# A minibinder against a Tabrizicola ester cyclase

The target was the ester cyclase from Tabrizicola sp. TH137.

Target sequence: MRIFYETFNQNDPNLLDQIIAEDWVHIPAGQGEEPGREGFKKMIPGFAATFADGNLVIEDIVQEGNKVAVRSTYTAKQIGPFAGFPAKGREFTIMTIDIHEFNEEGMVQTTWHLEDWLGGLFQMGAFEQ

Starting binder sequence: MYKLKVLASLERNGNTFRVVEVTDKKGRKYYFSTMKTPEGFAAGPISEETAEQYKRMLEELQQ

The predicted pose of the binder on its target:
Amino acid sequence: MRIFYETFNQNDPNLLDQIIAEDWVHIPAGQGEEPGREGFKKMIPGFAATFADGNLVIEDIVQEGNKVAVRSTYTAKQIGPFAGFPAKGREFTIMTIDIHEFNEEGMVQTTWHLEDWLGGLFQMGAFEQ
Amino acid sequence: MYKLKVLASLERNGNTFRVVEVTDKKGRKYYFSTMKTPEGFAAGPISEETAEQYKRMLEELQQ
């Protein structure tokens, strides 16, 4: 499970091969994202081009059965356009929550995820003149 | 049944930004920031205090 978060901290999509299933689904998915693990890996370079120095820190973990809920803090610096707003080079910190569901092989089969991107956009200065 | 109330909404650059309140069957209230873009939908759980702050900020931007 820590490997999932290290993927983003190390910007190494191949770490996902150790933790998520080939037909893994994350909900919601990005617009135009191809299905499965390999489709998600293709989105990572664009994310890295948008946010520099990204750091996901696990703050809390709750497990019940085959589901694990993870509360994290994501800190990064906007260096590329995001949601139609130009980068101002600002750091931001947002809360994220993921619920991972494991299959019988011990791999993550589904991830539901939420992030406070509106709060992030305020910190990035998106709405400042 | 859950009740959803939009506390504030802003359309900007082809995106929709909202602050929402969700009330469960026991009357407990939960708050979310939401963003809908051409690339997809994002939502984040936030505190009541943060929801009030974002609500005021979005309302100022509509003026």

Every structure and outcome here came from computation, not from measurement at the bench.

## The binder's helix, sheet and Glu39 loop

The first variant, Tyr54Lys in the binder's helix, was predicted to diminish binding relative to the starting design. It traded an aromatic ring for a flexible, positively charged chain. Neither design could be placed reliably on the target, so no particular contact could be blamed.

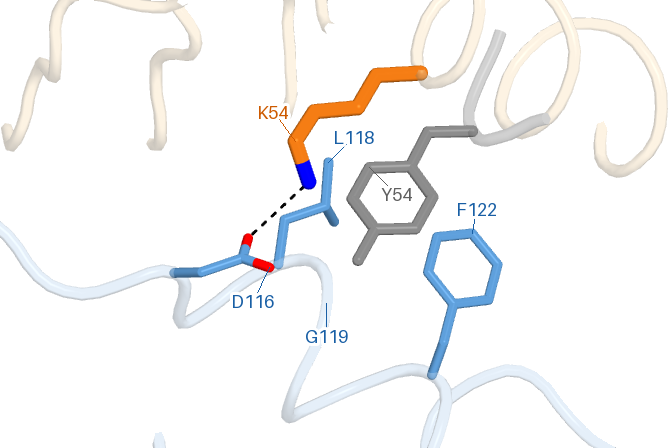
Tyr54Lys, with the old side chain in gray, the new one in orange, and target Asp116, Leu118, Gly119 and Phe122 in blue. These views use one predicted model apiece and draw its polar contacts as dashes; the text follows the consensus of the predictions, so the two can differ.

Glu39Tyr, which replaced an acid with an aromatic residue in a binder loop, was also a predicted loss. The binding mode stayed uncertain, leaving the cause open.

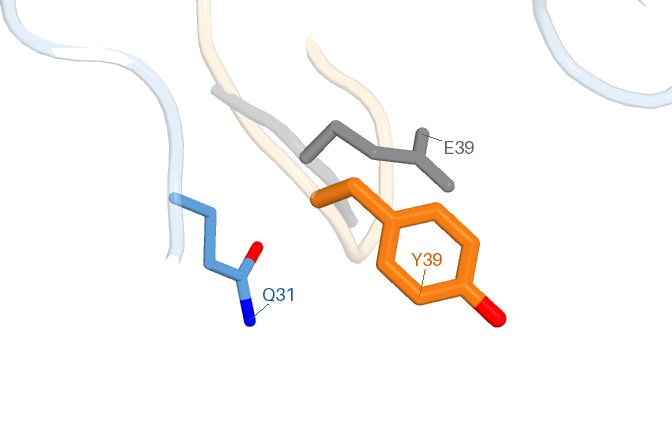
Glu39Tyr, shown with target Gln31.

Back in the helix, Tyr54His was predicted to be deleterious. Histidine kept a ring and the ability to hydrogen bond, with a shorter reach, but there was still no dependable complex in which to judge that difference.

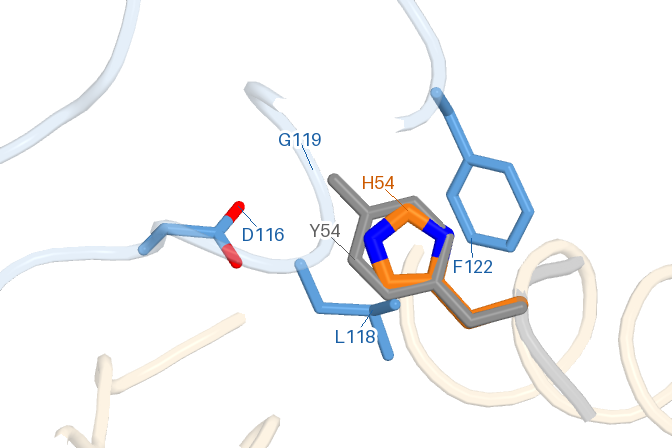
Tyr54His beside target Asp116, Leu118, Gly119 and Phe122.

Phe17Thr, in the second strand, made the binder less likely to bind, by the model. Threonine offered much less hydrophobic surface, though without a settled orientation this was only a possible explanation.

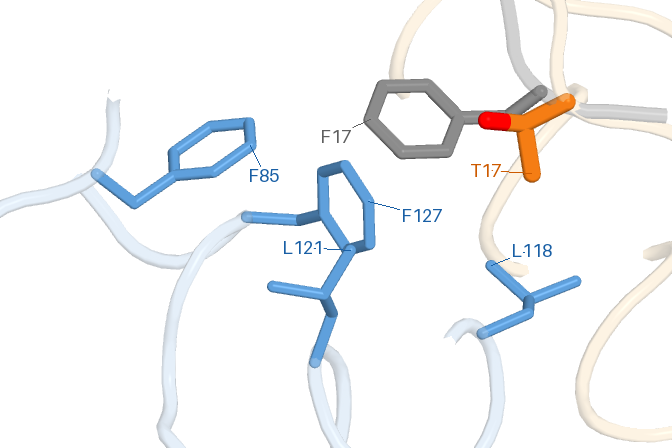
Phe17Thr with target Phe85, Leu118, Leu121 and Phe127.

In the third strand, Ser33Asn was predicted to diminish binding. A small hydroxyl gave way to a bulkier amide, and the binder's position on the target remained unresolved.

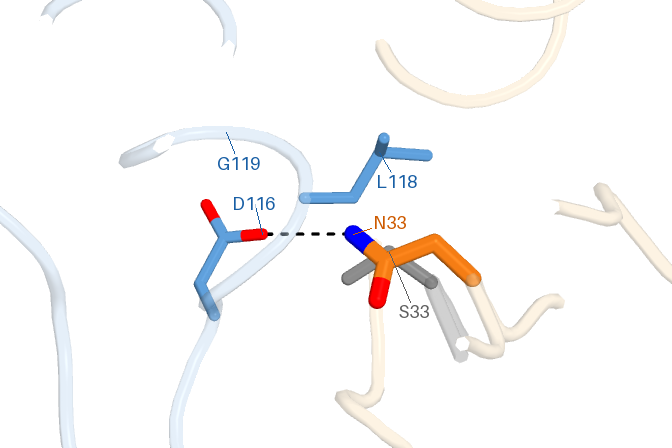
Ser33Asn near target Asp116, Leu118 and Gly119.

Tyr54Phe removed only the hydroxyl from the helix tyrosine, and the result was a predicted loss. That suggested a role for the hydroxyl itself, although the complex was too uncertain to identify a partner. The starting design remained the running best.

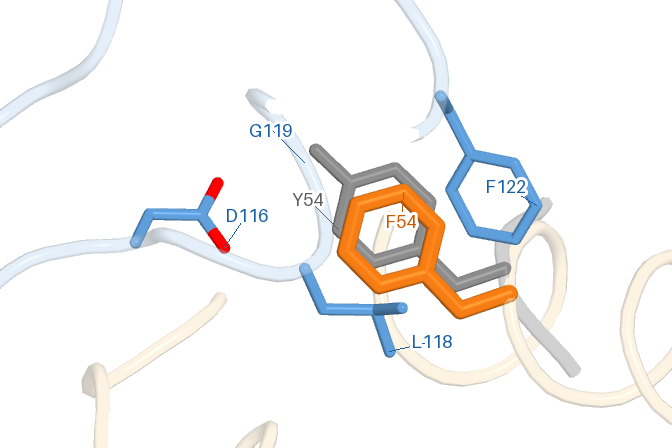
Tyr54Phe, drawn with target Asp116, Leu118, Gly119 and Phe122.

## Around target Phe122

Met57Arg, about a turn farther along the binder's helix, was predicted to boost binding and became the running best. For the first time the binder took up a well-defined position, with its Arg57 lying against target Phe122. Arginine can meet an aromatic ring through both its aliphatic stem and its charged tip while staying comfortable in water, which may explain the preference. What methionine had done there was unknown.

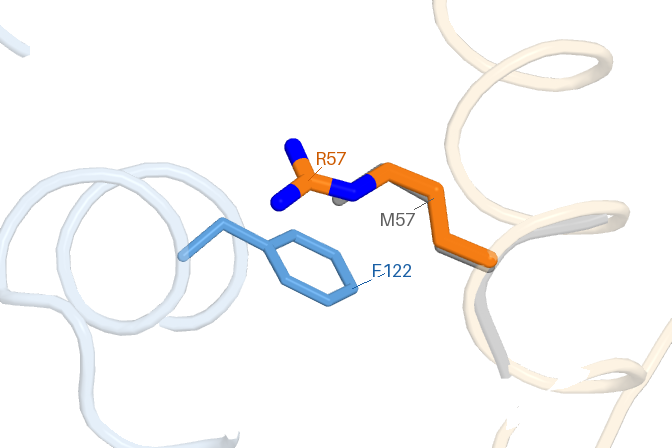
Met57Arg next to target Phe122.

On that background, Tyr54Trp was predicted to be deleterious. In the running best, binder Tyr54 hydrogen bonded to target Asp116 and nestled against that residue, Gly119 and Phe122. With tryptophan, the reliable placement disappeared. Those contacts suggested a reading of all the changes at this position: phenylalanine lacked the hydroxyl, histidine the reach and lysine the ring, while tryptophan was probably too bulky, with its donor in a different place.

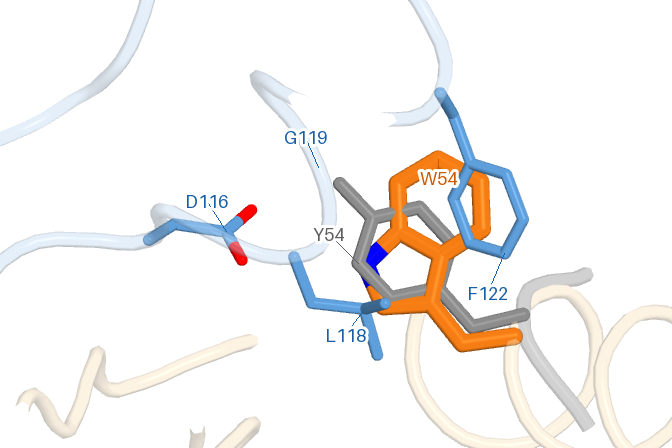
Tyr54Trp among target Asp116, Leu118, Gly119 and Phe122.

## Target Phe85, Phe127 and the neighboring helix

Asn13Leu, in the loop after the binder's first strand, gave a large predicted gain. The asparagine had hydrogen bonded to the backbone of target Gly84 and touched target Phe85. Leucine gave up the bond and rested against both residues. Nonpolar coverage of this target loop was apparently worth more than a hydrogen bond that water could also supply. The running best now carried Asn13Leu/Met57Arg.

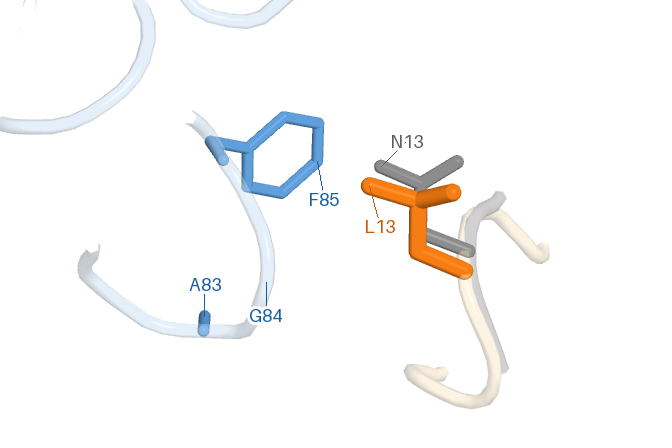
Asn13Leu with target Ala83, Gly84 and Phe85.

Next door in the first strand, Arg12Asn was predicted to diminish binding sharply. Arginine had lain against target Phe127, whereas asparagine only grazed that ring and target Phe85. Binder Leu13 also lost its contact with target Gly84. The shorter side chain probably could not span the gap to the aromatic rings, and may have unsettled the adjoining loop.

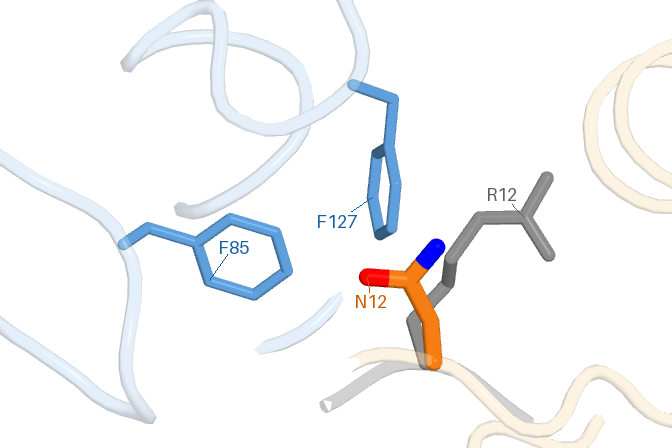
Arg12Asn, shown with target Phe85 and Phe127.

Val20Ile, in the second strand, was predicted to be neutral and was not kept. Neither side chain made a consistent contact with the target, so the extra carbon presumably had little to contribute.

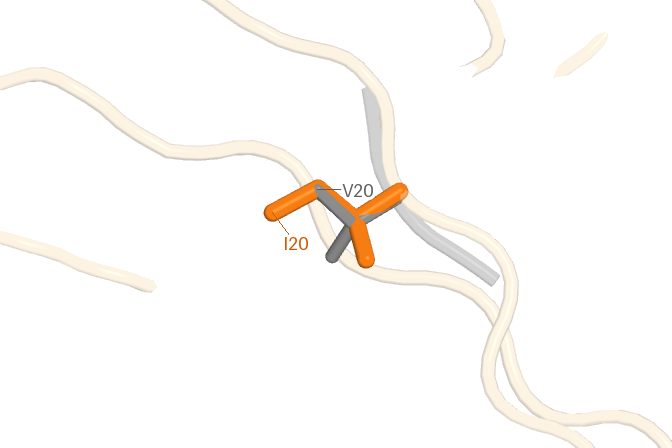
Val20Ile, with no target residue near enough to draw.

With Leu58Phe in its helix, the binder was far less likely to bind, by the model. Both side chains met target Leu118 and Phe122, so the contacts alone did not explain the drop. A flat, rigid ring may simply have fitted this space less well than a branched aliphatic chain.

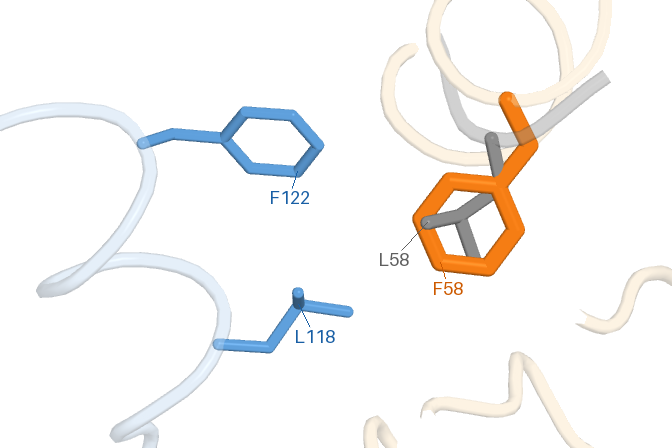
Leu58Phe alongside target Leu118 and Phe122.

## The strands facing target Trp117 and Ile97

Phe41Leu, in the binder's fourth strand, brought a large predicted loss. Old and new residues alike only brushed target Pro28, which offered no explanation. One possibility was that the ring supported the binder's own fold.

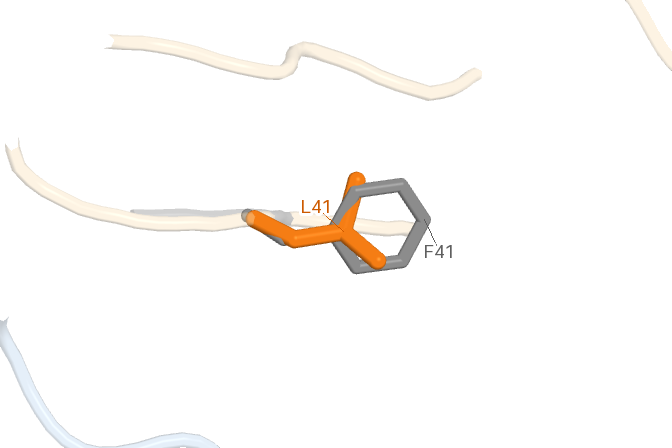
Phe41Leu, with no target residue within drawing range.

The adjacent change, Ala42Ser, was predicted to be strongly deleterious. The alanine methyl had sat against target Trp117, while serine made only glancing contact with that residue and target Glu115. Placing a hydroxyl against the indole probably carried a cost in shed water that no good hydrogen bond repaid.

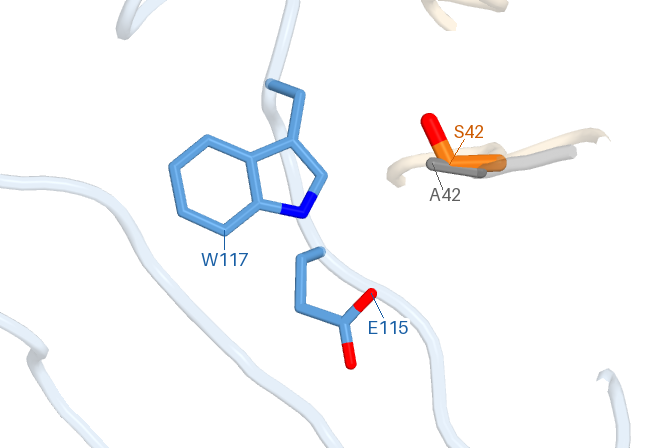
Ala42Ser beside target Glu115 and Trp117.

Farther along the same strand, Pro45Leu was predicted to boost binding greatly. Proline had contacted target Met95, Ile97 and Leu114, yet leucine retained only Ile97, so broader contact was not the reason. Leucine may have fitted that hydrophobic spot more snugly, or removing proline's backbone constraint may have let the strand lie better along the target. The running best became Asn13Leu/Pro45Leu/Met57Arg.

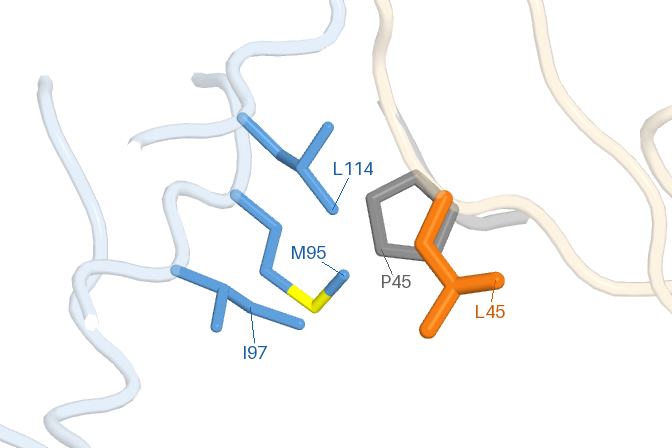
Pro45Leu with target Met95, Ile97 and Leu114.

A large predicted loss followed from Met35Asp in the third strand. Methionine had reached target Phe82 and Trp117, but aspartate held no lasting contact. The effects spread: binder Arg12 came away from target Phe85, and binder Glu39 lost its backbone hydrogen bond to target Gln31. New packing of binder Thr37 and Glu39 against that glutamine did not compensate. A short, charged group was likely a poor substitute for a pliable nonpolar chain beside these aromatic rings.

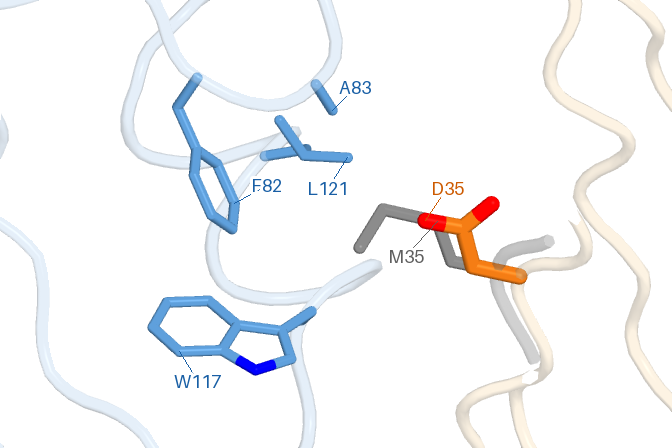
Met35Asp, drawn with target Phe82, Ala83, Trp117 and Leu121.

## The target loops at Gln31 and Ala83

Glu39Arg reversed a charge in the loop between the binder's third and fourth strands and was predicted to be neutral. Both residues made the same main-chain hydrogen bond with target Gln31, which plausibly explained the indifference to charge. That did not mean any side chain would do, since tyrosine here had been a predicted loss in the starting design.

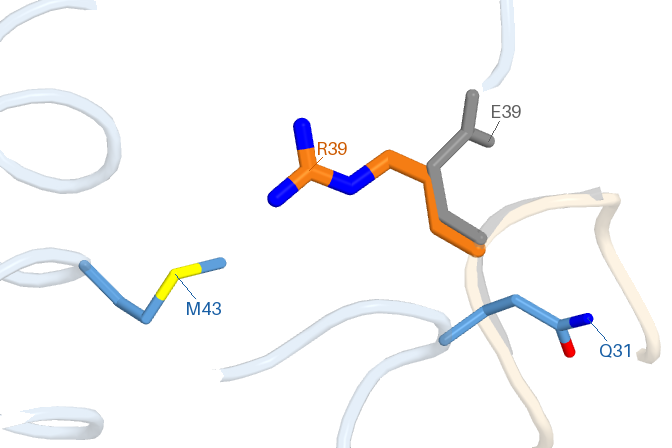
Glu39Arg near target Gln31 and Met43.

Asn15Ser, in the second strand, left the design about as likely to bind, by the model. The asparagine's hydrogen bond to the backbone of target Ala83 dwindled to a faint touch, and binder Leu58 lost contact with target Leu118. Neither seemed to cost much, and the running best stood.

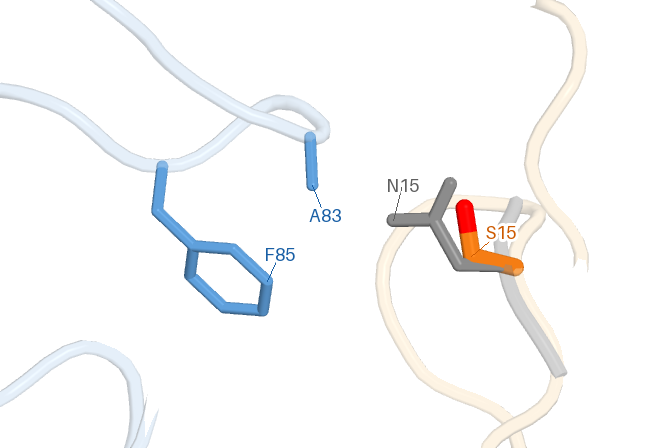
Asn15Ser with target Ala83 and Phe85.

The loop change Pro38Glu produced neither a predicted gain nor a loss and was not carried forward. Both residues merely skimmed target Gln31, consistent with a peripheral position. Binder Ile46 picked up a contact with target Asp116, without evident benefit.

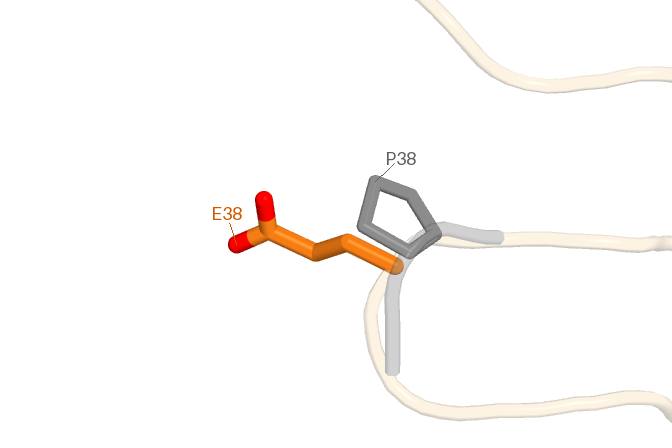
Pro38Glu, with no target residue close enough to show.

## The interface as a whole

The overall best design was Asn13Leu/Pro45Leu/Met57Arg, which had a confidently modelled interface and was far more likely to bind than the starting design, by the model.

Final binder sequence: MYKLKVLASLERLGNTFRVVEVTDKKGRKYYFSTMKTPEGFAAGLISEETAEQYKRRLEELQQ

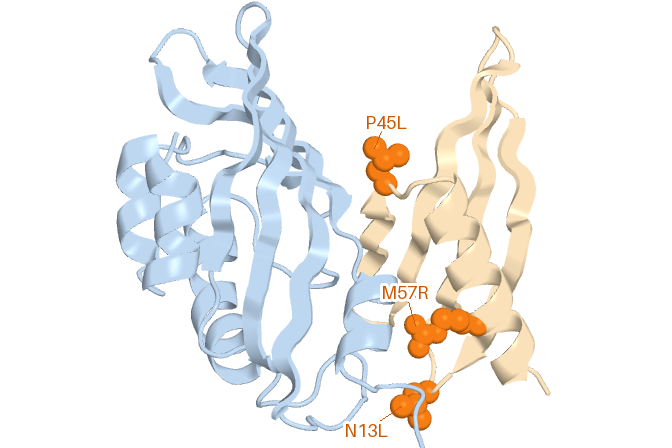
The final complex, with the target in pale blue, the binder in pale orange, and the side chains from Asn13Leu/Pro45Leu/Met57Arg as orange spheres.

The predictions favored a binder that covered the target's aromatic and aliphatic surface with closely fitting side chains. Binder Leu13 covered target Gly84 and Phe85, binder Leu45 met target Ile97, and binder Met35 lay against target Phe82 and Trp117. Binder Phe17 bridged target Phe85, Leu118, Leu121 and Phe127, which in hindsight may explain the predicted loss with threonine. Binder Leu10 and Leu61 also contacted target Phe127, though neither was varied. Arginine suited binder positions 12 and 57, where its long chain could lie against target phenylalanines.

The favored polar contacts centered on target Asp116, which hydrogen bonded to binder Tyr54 and Ser33, and every replacement tried at those positions was predicted to diminish binding. Main-chain hydrogen bonds joined binder Ala43 and Gly44 to target Glu115, and binder Glu39 to target Gln31. By contrast, the hydrogen bonds to the backbone of target Ala83 and Gly84 appeared dispensable.

The predictions argued against short polar or acidic residues at binder positions 12, 17, 35 and 42, and preferred leucine to proline at 45. They also distinguished among hydrophobic shapes, favoring phenylalanine at binder position 41 but leucine at 58, with a large predicted loss when either was exchanged for the other.